Side-chain replacements in an antibody Fv against a DUF465 domain-containing protein

The target was a DUF465 domain-containing protein: MFPEFRDLITELKQSDAHFTRLFDKHNELDQRIKNMEANIEIATQEEVETLKKEKLHLKDQIYSILKQKSA

The starting Fv, with its heavy (H:) and light (L:) chains each numbered sequentially: VH: QVQLQQPGAELVKPGASVKMSCKASGYTSKTAGFTWVKQRPGQGLEWIGDITPANGETNYNEKFKSKATLTVDTSSSTAYMQLRSLTSEDSAVYYCAREAFGRTVYTGGMGYWGQGTSVTVSS VL: DIVLTQSPVSLAVSLGQRATISCRASESVDEDVVVEMYWYQQKPGQAPKLLIYRASSLASGIPARFSGSGSRTDFTLTIHPVEADDVATYYCQQDYGGIYTFGGGTKLEIK

Folding the sequences together gives this model.
């Protein structure tokens, strides 16, 4: 996610609790969605789409921070 | 059945410290934080800060950095807040809350609340 | 430092009518920051209860007569039709880059 910000992501994950929480929540959702699409975890199509929408919201928040901090 | 259990009341003397707990049950995420909110009698809500269970990282309202210390015990799913140097201004209800960020509900916002701990600072 | 201003401080509304509550954030310094707005209901002696997340989405179990709208600095909670169970204080809360701010609250009464 955002390979152009790799060094900044590493720095923020060590120094910013809010950023770290957003990043880890995004990864938790990403793993849950992968498990559901692989039929490892049972879910309806509606549940999967709801999680994908939430994952996108988290991604937008993460990007906003990265853009702000890289300016 | 997400529940956040808080002790109901604490009576303390000025200048002392108090440490209160918030025990989560039925909540499976370790990435969503425990959030603490202050409400004085007849007044509004104030955000104190939050703590991430997975790594113990904290985020404080600057106003409360010298007053509150947040900790978490992940093995018992319990968050703690310690308030120090108590004065009458610290008499309030203190809520813990967590995001609706669980098995199938991911809305953000403080979707789960404890019933609050009433702290009374009395001489 | 973000200040949320709720208006009115209190209002009285007849059963079946519309209640409108406003929440205005002070102007933000950076337009690139994602801002999330939430609405809570609090009845006397109870913890707050989440009504609206991300400005306009209903939380689980909240009746459709509650709605939220707005963007950036101006947000509105609407209750229509007002029922007796809606007597409470309502708070907006902003998440600005991880800094949470509550509005001062709006007390709703039945007239």
């Amino acid at each position: 996610m955002f390979p152009e910000f790799r060094d900044l992501i590493t720095e923020l994950k060590q120094s910013d609790a809010h950023f770290t929480r957003l990043f880890d929540k995004h990864n938790e959702l990403d793993q849950r969605i992968k498990n559901m699409e692989a039929n490892i975890e049972i879910a309806t199509q509606e549940e999967v789409e709801t999680l994908k929408k939430e994952k996108l919201h988290l991604k937008d928040q993460i990007y906003s921070i990265l853009k702000q901090k890289s300016a | 059945q997400v529940q956040l259990q808080q002790p109901g009341a604490e009576l303390v003397k000025p200048g002392a410290s108090v440490k209160m707990s918030c025990k989560a049950s039925g909540y499976t995420s370790k990435t969503a934080g425990f959030t603490w909110v202050k409400q004085r009698p007849g007044q509004g809500l104030e955000w104190i800060g939050d703590i991430t269970p997975a790594n113990g990282e904290t985020n404080y309202n600057e106003k409360f950095k010298s007053k509150a210390t947040l900790t978490v015990d992940t093995s018992s799913s319990t968050a703690y807040m310690q308030l120090r140097s108590l004065t009458s201004e610290d008499s309030a209800v203190y809520y813990c809350a967590r995001e609706a960020f669980g098995r199938t509900v991911y809305t953000g916002g403080m979707g789960y609340w404890g019933q609050g701990t009433s702290v009374t600072v009395s001489s | 430092d973000i200040v949320l201003t709720q208006s009115p401080v209190s209002l009285a509304v007849s059963l079946g009518q519309r209640a409108t509550i406003s929440c205005r954030a002070s102007e933000s310094v950076d337009e690139d920051v994602v801002v999330e707005m939430y609405w809570y209901q609090q009845k006397p002696g109870q913890a707050p209860k989440l009504l609206i997340y991300r400005a306009s989405s209903l939380a689980s179990g909240i009746p459709a007569r509650f709605s939220g709208s707005g963007s950036r600095t101006d947000f509105t909670l609407t209750i229509h039709p007002v029922e007796a169970d809606d007597v409470a204080t309502y708070y907006c809360q902003q998440d600005y880059g991880g800094i949470y701010t509550f509005g001062g609250g709006t007390k709703l009464e039945i007239k």

All structures and binding effects described here were predicted by computation, not measured at the bench.

With the replacement L:p.Asp32Leu, predicted affinity for the target stayed about where it was. In CDR-L1, the aspartate had formed a salt bridge with target Lys67 and a backbone hydrogen bond with target Ser64. Leucine kept the backbone bond and still lay against the lysine, which suggested that the charge pair added little. The starting design remained the parent.

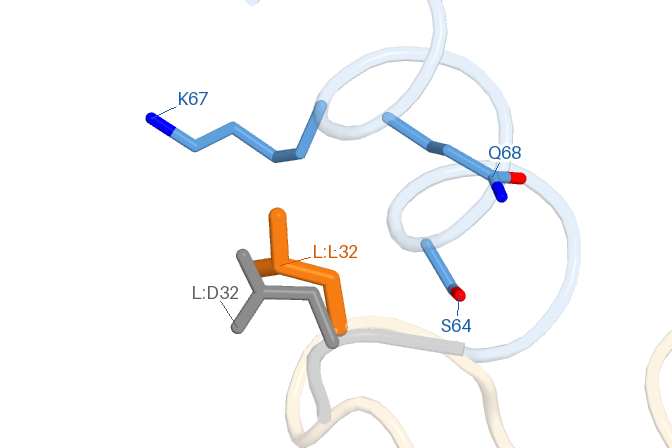
L:p.Asp32Leu, with the old side chain in gray, the new one in orange, and target Ser64, Lys67 and Gln68 in blue. Only one of the repeated predictions is pictured each time, with dashes for its possible hydrogen bonds; the discussion ignores those that don't recur across predictions.

When it came to H:p.Arg103Tyr, modelled binding was essentially unchanged, and the parent was kept. This CDR-H3 position lost its backbone hydrogen bond to target Arg32, and the tyrosine only grazed that residue and target Leu51. Elsewhere, H:Phe101 reached target Leu58 and L:Glu36 hydrogen-bonded to target His57, while L:Asp32 let go of target Lys67. The gains and losses may have cancelled.

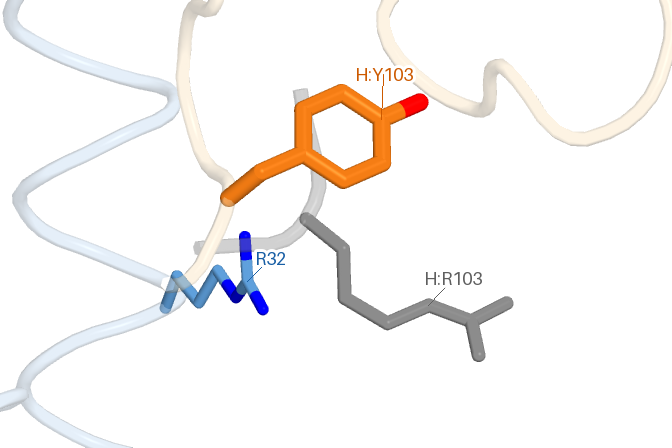
H:p.Arg103Tyr, shown with target Arg32.

The H:p.Ala100Pro variant brought no predicted gain or loss and was set aside. Neither alanine nor proline made a lasting contact with the target from this CDR-H3 site, although L:Glu36 again picked up a hydrogen bond to target His57. The loop apparently tolerated proline's restricted backbone without profiting from it.

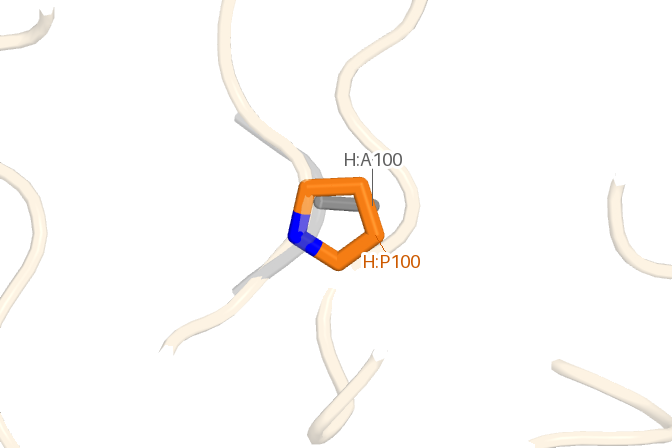
H:p.Ala100Pro, with no target residue near enough to be drawn.

Bearing H:p.Asp50Glu, the Fv was predicted to bind about as strongly as the parent, which stayed in place. The CDR-H2 aspartate had both rested against target Arg21 and formed a salt bridge with it; the longer glutamate kept only the bridge. H:Thr52 lost its hydrogen bond to the same arginine and L:Asp32 parted from target Lys67, while H:Lys30 gained a backbone hydrogen bond to target Glu28. Either acid seemed an adequate partner for the arginine.

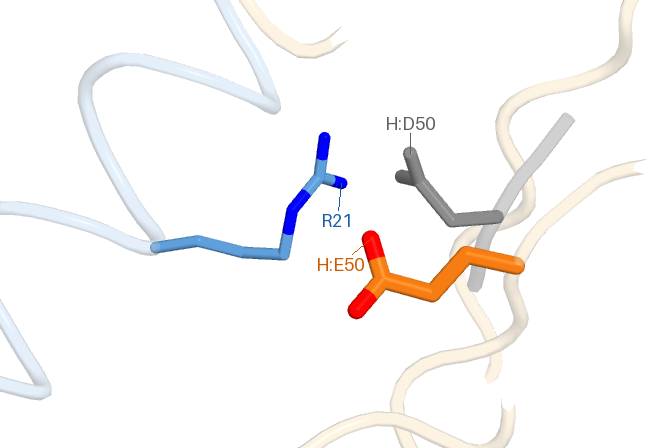
H:p.Asp50Glu, shown with target Arg21.

The computed effect of L:p.Tyr100Trp on target engagement was negligible, and it was not carried forward. Neither aromatic residue at this CDR-L3 position touched the target consistently, so the larger ring presumably had no additional target surface to bury.

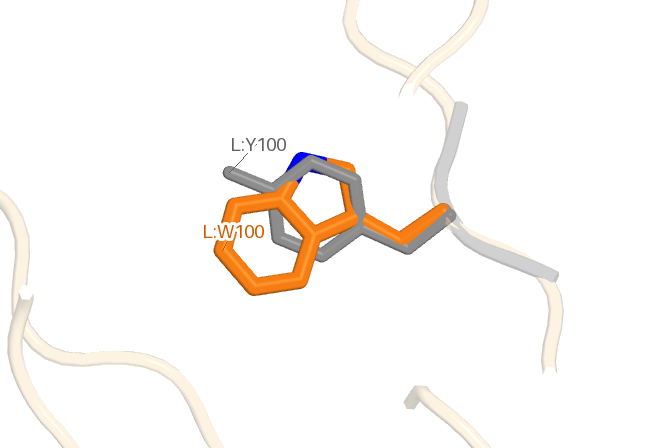
L:p.Tyr100Trp, with the old binder laid onto the new pose and no target residue close enough to draw.

With H:p.Arg103Trp present, the binder's predicted hold on the target was much the same, so the parent stood. Tryptophan lay against target Arg32 in place of the old backbone hydrogen bond, and L:Glu36 bonded to target His57. However, packing was lost between H:Tyr106 and target Glu54, and between L:Asp32 and target Lys67. Aromatic rings often pair well with arginine, but neither of those tried here offered a net advantage.

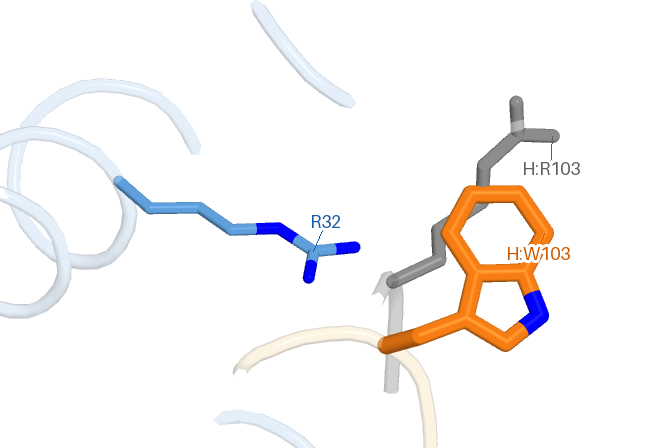
H:p.Arg103Trp, shown with target Arg32.

In the case of H:p.Tyr106Gln, expected affinity stayed roughly level, and the replacement was not adopted. The CDR-H3 tyrosine had leaned on target Leu29 and Glu54, whereas glutamine found no stable partner. Its neighbour H:Thr107 now packed against target Glu54 and hydrogen-bonded to it, which may have made up for the missing ring.

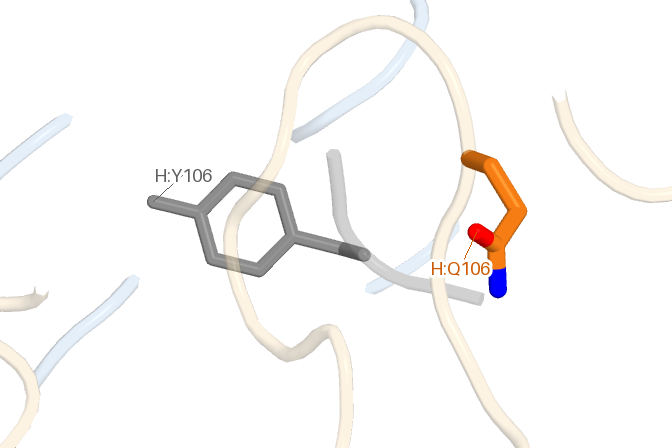
H:p.Tyr106Gln, with the old binder superimposed on the new pose and no target residue within drawing range.

As for H:p.Glu99Val, predicted binding became far worse, and the variant was discarded. The CDR-H3 glutamate had formed a salt bridge with target Lys25, something a short, uncharged valine cannot do. The variant could not be placed reliably on the target, so its contacts were unknown. The likeliest reading was that this charge pair anchored the interface, although the branched valine might also have disturbed the loop.

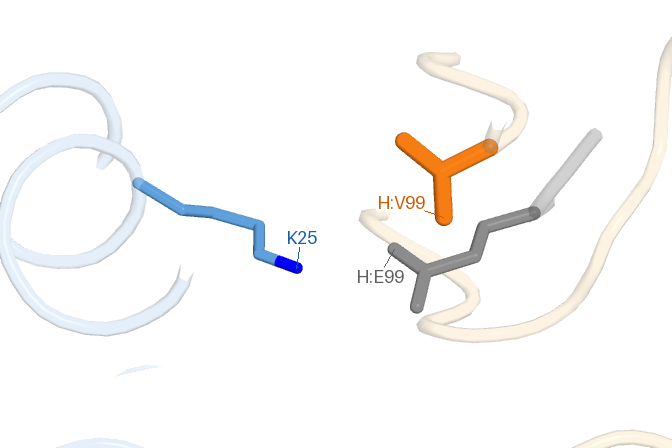
H:p.Glu99Val, shown with target Lys25.

The L:p.Asp30Leu variant came out about even with the parent in predicted binding and did not displace it. In CDR-L1, the aspartate's hydrogen bond to target Gln68 gave way to leucine packing against the same residue. That glutamine seemed to accept a polar or a nonpolar neighbour equally well.

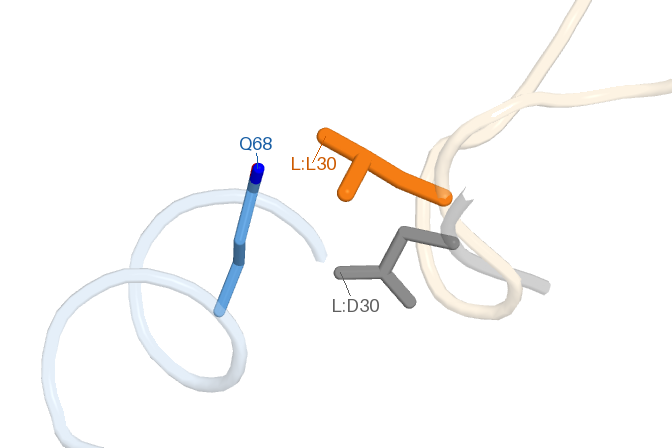
L:p.Asp30Leu, shown with target Gln68.

Carrying H:p.Thr104Pro, the Fv bound with little change in modelled strength, and the parent was retained. Threonine had rested on target Glu47, while proline made no persistent contact. Next door in CDR-H3, H:Arg103 settled against target Arg32, adding packing but bringing like charges together. The threonine contact appeared dispensable.

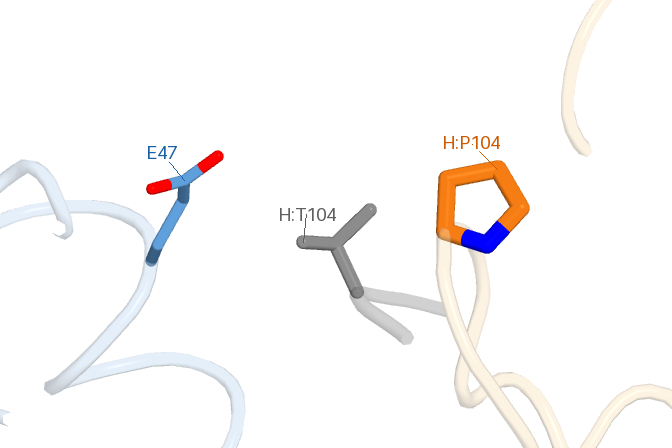
H:p.Thr104Pro, shown with target Glu47.

The effect of L:p.Val33Ile was to improve predicted engagement, and this variant became the parent. Isoleucine is one carbon larger than valine, yet both only brushed target Ser64 and Gln68 from CDR-L1. The new interaction lay in CDR-L2, where L:Arg54 gained a hydrogen bond to target His57. A subtle reseating of the light chain was possible, but the local contacts did not explain the gain.

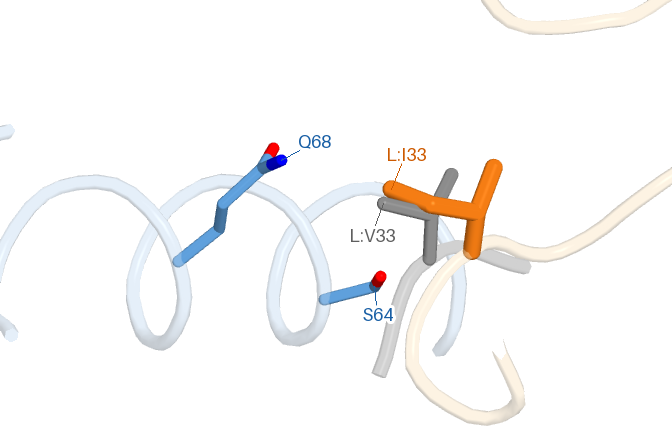
L:p.Val33Ile, shown with target Ser64 and Gln68.

Once H:p.Thr31Gln was added, the predicted hold tightened, and the variant carrying both replacements became the parent. In CDR-H1, threonine had packed against target Asp24, Lys25 and Glu28, with backbone and side-chain hydrogen bonds to that glutamate. Glutamine only skimmed the same residues. A longer, flexible polar side chain might suit such a charged patch, but the sparser contacts gave no clear reason for the improvement.

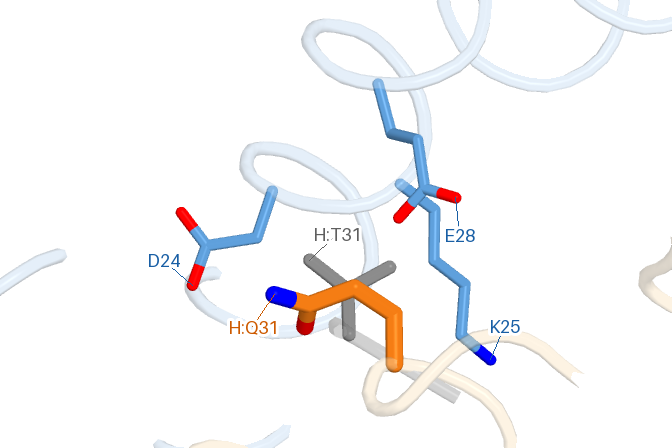
H:p.Thr31Gln, shown with target Asp24, Lys25 and Glu28.

With H:p.Thr58Leu, predicted affinity fell sharply, and the replacement was rejected. The CDR-H2 threonine had made only glancing contact with target Ala17 and Arg21, yet the leucine variant yielded no trustworthy binding arrangement. Such light contacts could hardly account for the loss. Perhaps threonine's hydroxyl or its beta-branched shape supported the local fold.

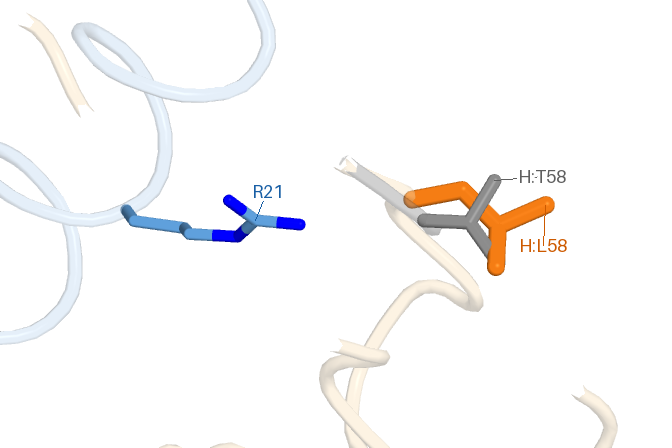
H:p.Thr58Leu, with the variant laid onto the earlier design's pose and target Arg21 drawn.

When it came to H:p.Glu57Met, modelled binding got better, and the variant took over as parent. The CDR-H2 glutamate had touched target Ala17 and made a backbone hydrogen bond to target Arg21. Methionine gave up that bond but spread across target Asp16, Ala17 and Thr20, where a loop meets a helix, and H:Arg103 regained its backbone hydrogen bond to target Arg32. The flexible nonpolar chain probably covered this surface better, and removing a negative charge near target Asp16 may also have helped.

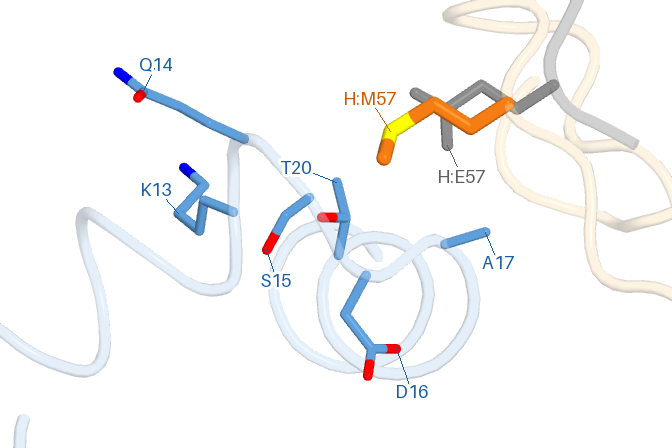
H:p.Glu57Met, shown with target Lys13, Gln14, Ser15, Asp16, Ala17 and Thr20.

The H:p.Gly108Arg variant was predicted to bind far worse and was dropped. Glycine had made no regular contact with the target, whereas arginine hydrogen-bonded to target His18 and packed against it and target Leu22. H:Arg103 also gained a hydrogen bond to the backbone of target Ile42, along with packing and a salt bridge to target Glu47. Meanwhile, H:Phe101 came off target Leu29 and H:Tyr106 off target Glu54. The bulky, charged residue may have forced CDR-H3 into a poorer shape, at a cost the added contacts did not repay.

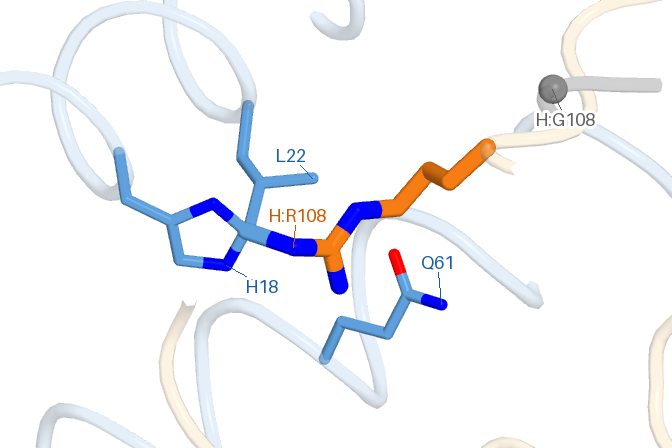
H:p.Gly108Arg, shown with target His18, Leu22 and Gln61.

The best design overall combined L:p.Val33Ile, H:p.Thr31Gln and H:p.Glu57Met. It was predicted to bind far better than the starting Fv, though confidence in its modelled interface was only moderate.

Its sequence was: VH: QVQLQQPGAELVKPGASVKMSCKASGYTSKQAGFTWVKQRPGQGLEWIGDITPANGMTNYNEKFKSKATLTVDTSSSTAYMQLRSLTSEDSAVYYCAREAFGRTVYTGGMGYWGQGTSVTVSS VL: DIVLTQSPVSLAVSLGQRATISCRASESVDEDIVVEMYWYQQKPGQAPKLLIYRASSLASGIPARFSGSGSRTDFTLTIHPVEADDVATYYCQQDYGGIYTFGGGTKLEIK

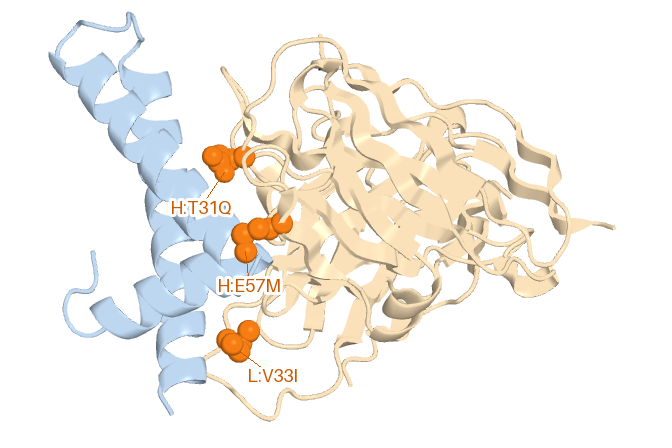
The whole final complex, with the target in pale blue, the binder in pale orange, and the side chains that differ from the start as orange spheres.

Taken together, the predictions favored a binder that met target Arg21 and Lys25 with acidic side chains. The strongest case was H:Glu99, which formed salt bridges with both in the final model, while either aspartate or glutamate served at H:50. Around this centre, they favored flexible, nonpolar methionine at H:57 against target Asp16, Ala17 and Thr20, and neutral, polar glutamine at H:31 beside target Asp24 and Lys25. H:Phe101 supplied aromatic packing across target Lys25, Glu28 and Leu29, although it was never replaced to test its worth. On the light chain, isoleucine was preferred to valine at L:33 near target Gln68, and L:Arg54, also untested, paired with target Glu54 and His57.

The models were largely indifferent to the replacements tried at L:30, L:32, L:100, H:100, H:103, H:104 and H:106, even where a salt bridge or an aromatic contact disappeared. They argued against exchanging H:Glu99 for valine, H:Thr58 for leucine or H:Gly108 for arginine. That threonine and glycine hardly met the target, yet the predictions favored keeping both, possibly because they helped hold the contacting residues in place.